# Nanobody design against a Rhodobacterales DUF4864 protein

The target is a DUF4864 domain-containing protein from Rhodobacterales.

Target sequence: MALCAGPAMAEPVCEMRGAEAYDVLEASKAEFLKGDFETFADKASAVMGSGRDSLDEPIAQLAGLFPEGFESCQTVLQRKEPGGMVQEVTTFNIKANDFPMSLYLAAMPIRGEWQIVHLNFDTSVTKVLDTLR

Starting nanobody, numbered sequentially along the chain: ELQLVESGGGLVQAGGSLTVSCAASGDISRYLKLGWSRQAPGKERELVAEIAVGDRIKYADTVKGRFTISRDNAKNTLYLQMNSLKPEDTAMYYCAAMNFPGARTDTHWGQGTQVTVSG

Predicted starting complex, target first:
């Protein structure tokens, strides 16, 4: 029997209350948290083409609004779908009591490689949660 | 949709003062950026002042020290106090509010209020 007790995976980027961490989602959340919005947008391959270009303006505005990124984040929902897609909703703060930004990410394996296949972000966590419908 | 209505513009002598207001139809505390821009005849619209999330305020170099942006969230109103006015400040003044519905920038603009500085 192979040993599965290797070192723990890198700590989750955001508070997740024990949910399983997925590397592609953790990388994306880390970029967003630190304010690396260009890198975040570049890695959203499922929105390439007009989808990636449509992020040019909002990414520039995010960089201006959050030049040092965010102070903290919480992944408040993770949903695993039967087809292998994983969806997460994460809230971000610049103060303990403020939630100026929420992020929806969906990822799945495509030809054996995990990719971000959908994203959304909004100042309203409720509208981000509605993406799950 | 958020509606923004500017008021308080008018004719004022050089060196004078004027306050313009922007009344919003909804809760302005939920917007990431609120601001004033202006457009003089034959020129591009330019940012005058803005309040961004975290209460960060920015002014155009041409108005620093003379203009003050403020807001009253309880009244859903944004203000621009303009002091030491110059003929170069003559422009249509527009209120704006911005957020990110659906990973897109969405900027709401008012119709503008005219400020004319004579002298």
């Amino acid at each position: 029997m192979a040993l599965c007790a290797g070192p723990a995976m890198a700590e989750p980027v955001c508070e997740m209350r024990g949910a399983e961490a997925y590397d592609v989602l953790e990388a994306s959340k880390a970029e967003f948290l630190k304010g690396d919005f260009e890198t975040f947008a570049d890695k959203a391959s499922a929105v390439m083409g007009s989808g990636r270009d449509s992020l040019d303006e909002p990414i520039a505005q995010l960089a201006g609004l959050f030049p040092e990124g965010f102070e903290s984040c919480q992944t408040v929902l993770q949903r695993k779908e039967p087809g292998g897609m994983v969806q997460e909703v994460t809230t971000f703060n610049i103060k303990a009591n403020d939630f100026p930004m929420s992020l929806y990410l969906a990822a799945m394996p495509i030809r054996g490689e995990w990719q971000i296949v959908h994203l959304n972000f909004d100042t309203s966590v409720t509208k981000v949660l509605d993406t799950l419908r | 949709e958020l509606q923004l209505v500017e008021s308080g513009g008018g004719l004022v002598q050089a060196g004078g003062s004027l306050t313009v207001s922007c009344a919003a139809s909804g809760d302005i505390s939920r917007y990431l950026k609120l601001g004033w821009s202006r457009q003089a005849p034959g020129k591009e619209r330019e940012l005058v002042a803005e309040i961004a999330v975290g209460d960060r305020i920015k002014y155009a170099d041409t108005v620093k020290g003379r203009f003050t942006i403020s807001r009253d969230n309880a009244k859903n109103t944004l203000y621009l106090q303009m002091n030491s006015l110059k003929p170069e400040d003559t422009a249509m003044y527009y209120c704006a509010a911005m957020n990110f519905p659906g990973a897109r920038t969405d900027t709401h603009w008012g119709q503008g209020t005219q400020v004319t500085v004579s002298g």

All structures and binding effects described here are predicted by computation, and none is measured in a laboratory.

## CDR3 and the neighbouring CDR2

What happens when F100I swaps an aromatic ring in the binder's CDR3 for a smaller, branched side chain?

Prediction: The design is a far better predicted binder and becomes the template, the best design so far, on which further replacements are made. F100 lies against target P58, Q61, L62, L65, M101 and F121, whereas I100 keeps only the hydrophobic L62 and F121. Elsewhere, binder L32 now reaches target M101, binder V53 meets target P100, and binder N99 hydrogen-bonds to target T123. Removing the ring may let the surrounding loops settle more closely onto the target.

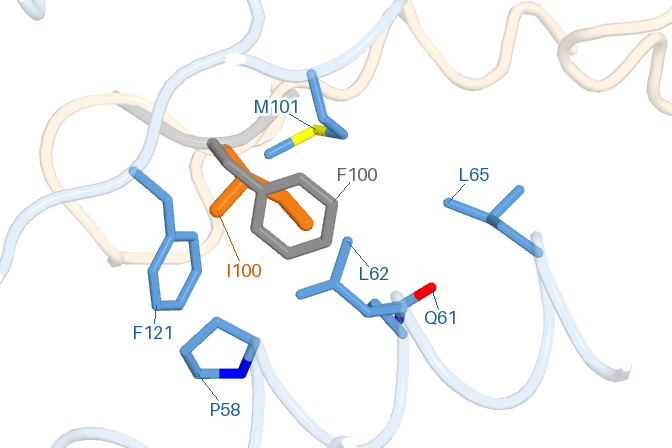
F100I is shown with the old side chain in gray, the new one in orange, and target P58, Q61, L62, L65, M101 and F121 in blue. Each close-up shows one of several predicted models, with close polar atoms joined by dashes; the text follows the consensus of the predictions, so the two can differ.

Does R104K, which exchanges one positive side chain for another in CDR3, make a difference?

Prediction: The replacement is predicted to be neutral, and the template keeps R104. Arginine and lysine each only graze target P58, so there seems to be little to gain or lose.

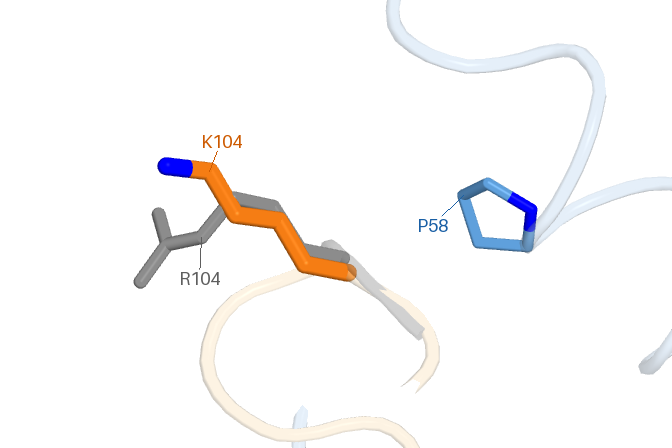
R104K is shown beside target P58.

How does the binder fare with N99L, a change from amide to hydrocarbon in CDR3?

Prediction: It comes out behind, so N99 stays. Leucine still rests against target T123 but cannot make asparagine's side-chain hydrogen bond to it. The backbone of binder I100 gains hydrogen bonding to T123, which apparently does not compensate.

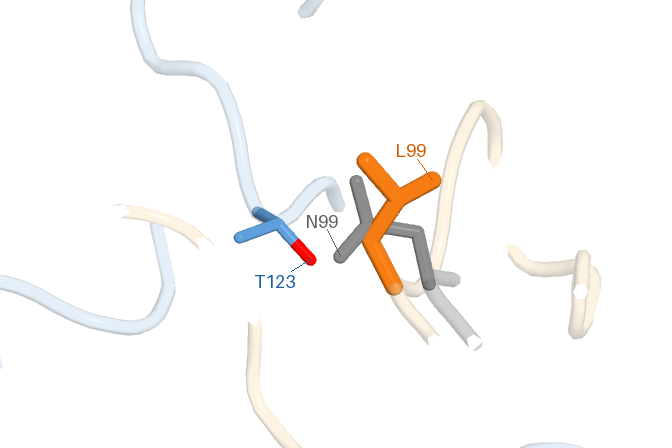
N99L is shown with target T123.

What follows from D55E, which lengthens an acidic side chain in CDR2?

Prediction: Predicted binding is about the same, and D55 is retained. Neither residue makes lasting contact with the target. Binder L32 loses its contact with target M101, at no evident cost.

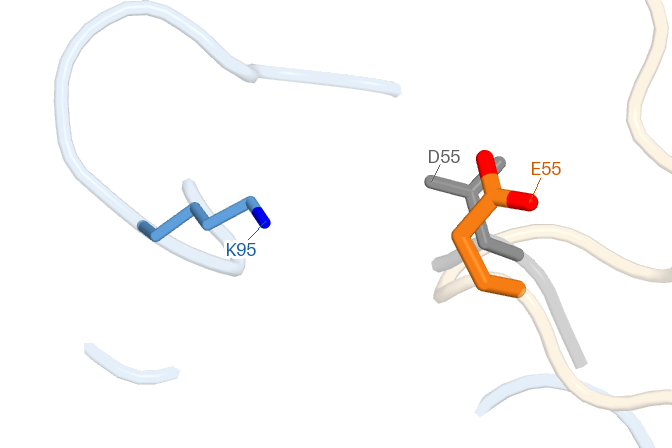
D55E is shown with target K95.

Back in CDR3, does moving the side chain's branch point with I100L matter?

Prediction: The design comes out level with the template, which keeps I100. Leucine preserves the contacts with target L62 and F121 and also touches P58 and Q61. Either aliphatic shape seems to serve this hydrophobic patch, and the extra contacts bring no clear advantage.

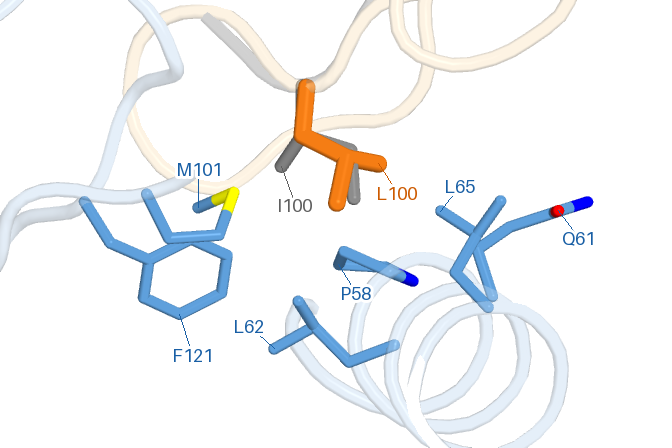
I100L is shown among target P58, Q61, L62, L65, M101 and F121.

What if N99G removes a CDR3 side chain altogether?

Prediction: The predicted effect is negative, and the replacement is dropped. Glycine loses both the hydrogen bond and the packing with target T123. Since leucine also falls behind while keeping the packing, the polar amide is probably what matters here.

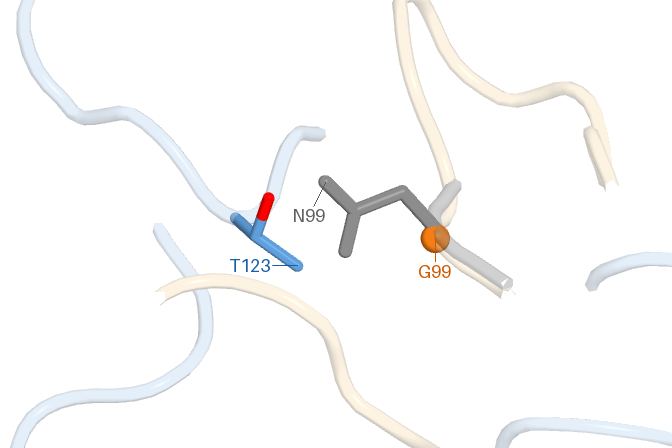
N99G is shown beside target T123.

## CDR1 and the surface around target L65

How does L32I, a swap between isomers in CDR1, affect the design?

Prediction: It is a far poorer predicted binder, so L32 remains. Leucine sits against target L65, M101 and T123. Isoleucine keeps L65 and T123 but trades M101 for target F66 and F99, while binder K33 loses its contact with target L65. Branching next to the backbone may shift the loop, although the contacts alone do not explain so large a setback.

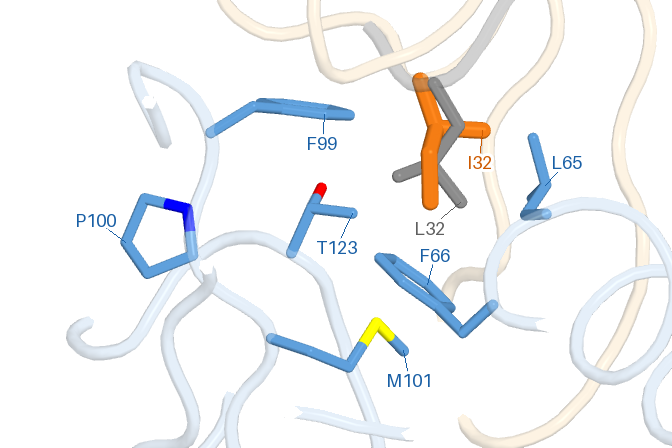
L32I is shown with target L65, F66, F99, P100, M101 and T123.

And what of L32W, which puts a broad aromatic ring at the same position?

Prediction: This replacement is predicted to be strongly deleterious and is not kept. Where leucine has defined partners in target L65, M101 and T123, the tryptophan design cannot be placed reliably on the target. The ring may be too bulky, and together with L32I this suggests that the site is sensitive to shape.

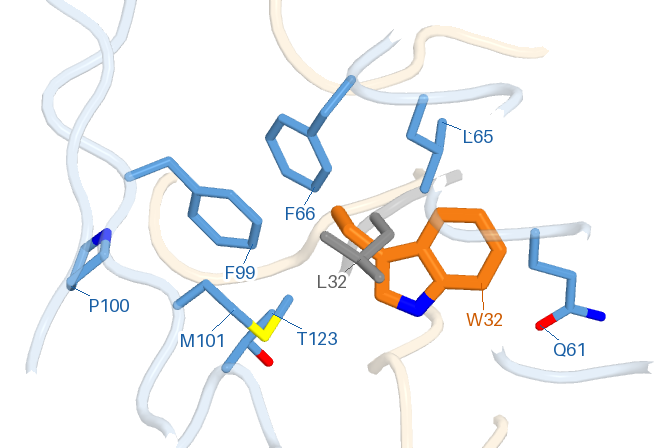
L32W is shown with target residues including L65, F66, M101 and T123.

## CDR3 along the target's strand and helix

What does A103I do by enlarging a small hydrophobic residue in CDR3?

Prediction: The design comes out far behind, and the template keeps A103. Alanine nestles against target F121 while its backbone hydrogen-bonds to target N120 and the backbone of F121. With isoleucine, no dependable bound arrangement emerges. Backbone pairing requires a close approach, which the larger side chain plausibly obstructs.

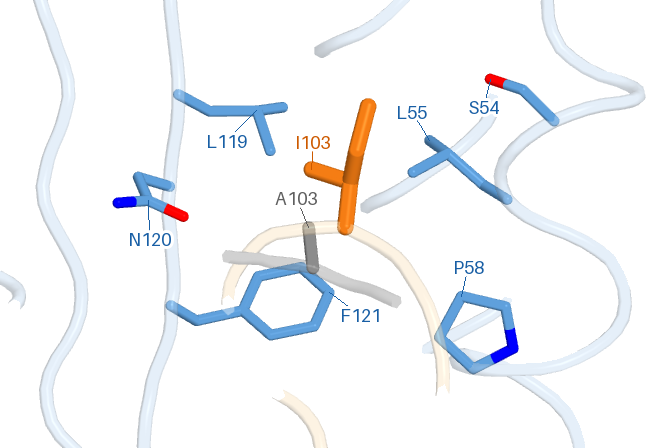
A103I is shown with target S54, L55, P58, L119, N120 and F121.

What is the effect of T105V, which exchanges a hydroxyl for a methyl group further along CDR3?

Prediction: The predicted effect is positive, and F100I/T105V becomes the template. Threonine touches only target E57, whereas valine lies against E57, P58 and Q61 on the helix. Similar in size but less polar, valine probably makes a better match for the proline ring and the hydrocarbon portions of the nearby side chains.

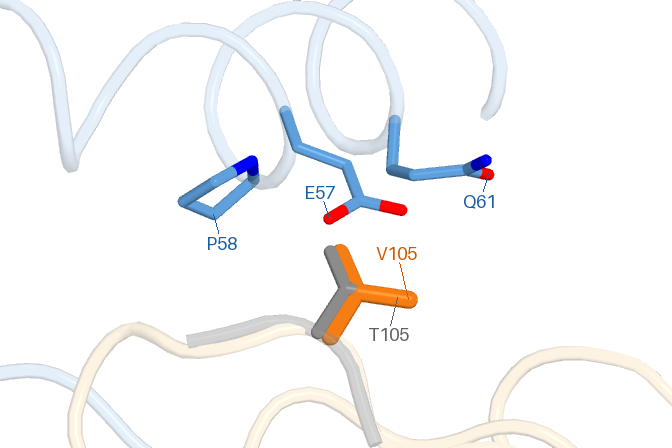
T105V is shown beside target E57, P58 and Q61.

How does the design respond to I100R, which introduces a long, positively charged side chain?

Prediction: It is a much poorer predicted binder, so I100 stays. Isoleucine contacts target L62 and F121, but how the arginine design would sit on the target is uncertain. A likely reason is the cost of burying a charge against these nonpolar residues.

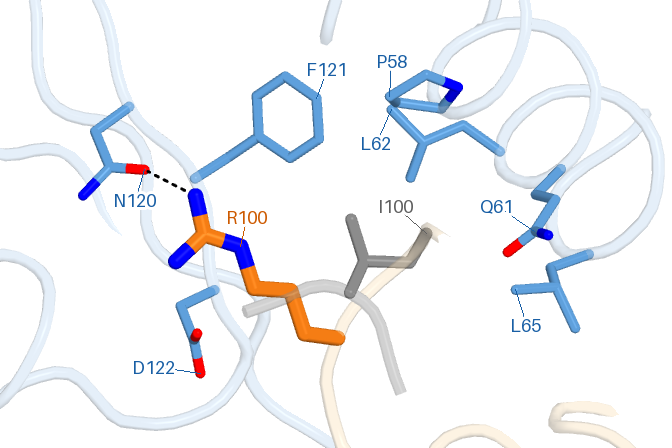
I100R is shown with target residues including Q61, L62, F121 and D122.

What happens when G102I gives a CDR3 glycine a branched hydrophobic side chain?

Prediction: The predicted effect is strongly negative, and the template is unchanged. Like glycine, isoleucine hydrogen-bonds through its backbone to target F121 and D122. It adds packing against target N120, and the backbone of binder A103 gains a hydrogen bond to that residue. These contacts do not account for the result. Isoleucine might strain the loop or shield polar groups from water.

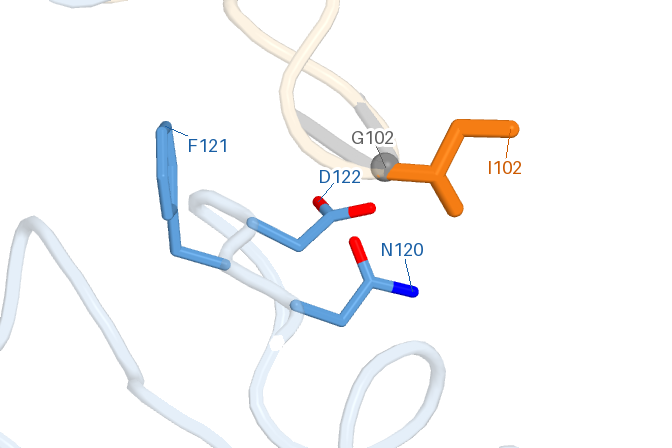
G102I is shown with target N120, F121 and D122.

## CDR2 at the end of the target's helix

Does R56Y, a change from a charged to an aromatic residue in CDR2, alter the outcome?

Prediction: The replacement is predicted to be neutral, and R56 is retained. Arginine hydrogen-bonds to the backbone of target L65, whereas tyrosine finds no consistent partner. Binder V53 also loses contact with L65. These interactions seem to contribute little, perhaps because they lie near the edge of the interface.

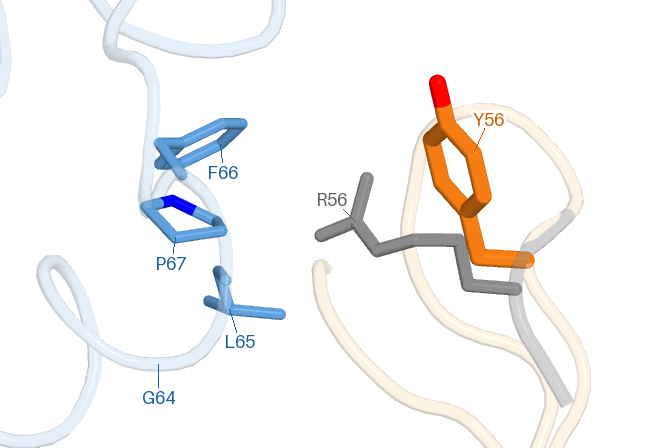
R56Y is shown near target G64, L65, F66 and P67.

## CDR3 around target F121

With V105 in place, what comes of I100F, which restores the starting aromatic residue?

Prediction: The design falls far behind in the prediction, and the template keeps I100. Beyond target L62 and F121, the ring again reaches P58, Q61, L65 and M101. The backbones of binder R30 and A103 gain hydrogen bonds to target T123 and N120, respectively, and binder R56 leans on target L65. However, binder N99 stops packing against T123, and binder G102 loses its backbone hydrogen bonds to target F121 and D122. The ring appears to win its wider contact at the expense of CDR3's fit along the strand.

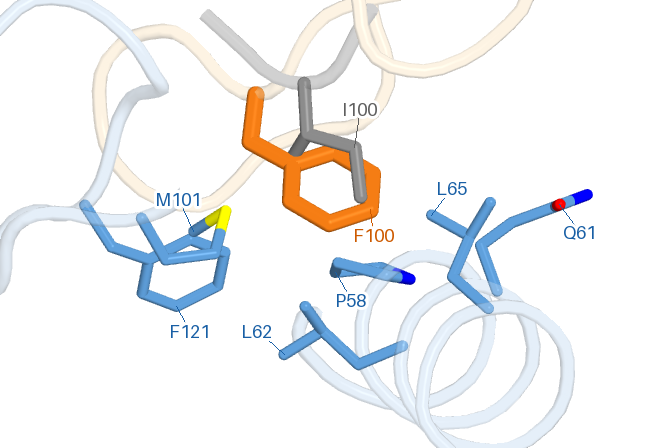
I100F is shown among target P58, Q61, L62, L65, M101 and F121.

What happens when G102N gives the CDR3 glycine a polar amide side chain?

Prediction: The replacement is predicted to be beneficial and joins the template. Asparagine preserves glycine's backbone hydrogen bonds to target F121 and D122 and adds a hydrogen bond to target N120. The contrast with isoleucine suggests that a side chain is welcome here if it offers N120 a polar partner and does not branch beside the backbone.

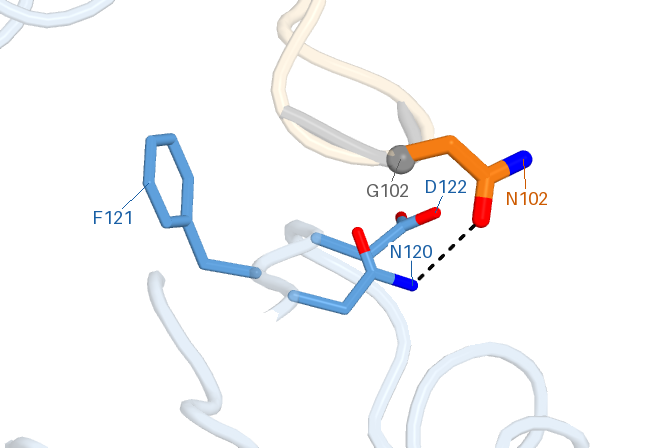
G102N is shown with target N120, F121 and D122.

## The whole interface

The best design overall is F100I/G102N/T105V. It is a far better predicted binder than the starting nanobody, and its interface is modelled with confidence.

Final sequence: ELQLVESGGGLVQAGGSLTVSCAASGDISRYLKLGWSRQAPGKERELVAEIAVGDRIKYADTVKGRFTISRDNAKNTLYLQMNSLKPEDTAMYYCAAMNIPNARVDTHWGQGTQVTVSG

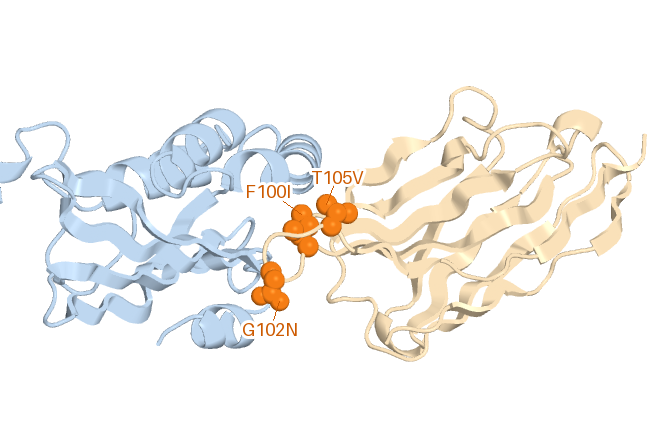
The final complex is shown with the target in pale blue, the binder in pale orange, and the side chains changed by F100I/G102N/T105V as orange spheres.

The predictions favor a binder whose CDR3 pairs with the target strand from N120 to T123 while presenting nonpolar side chains to the adjacent helix. Along the strand, they prefer asparagine at binder positions 99 and 102, for hydrogen bonds to target T123 and N120, and a small alanine at 103. Isoleucine or leucine at binder position 100 suits target L62 and F121, and valine at 105 suits target E57, P58 and Q61. In CDR1, leucine is the favored residue at position 32, against target L65 and T123.

Binder K33 and M98 also contact target Q61 but are untested, while the replacements tried at binder positions 55, 56 and 104 make little predicted difference. The choices to avoid in the binder, according to the predictions, are phenylalanine or arginine at 100, isoleucine at 32, 102 or 103, tryptophan at 32, and loss of the amide at 99. Additional contacts appear useful only when the side chain's shape and polarity suit the site and the pairing with the strand stays intact.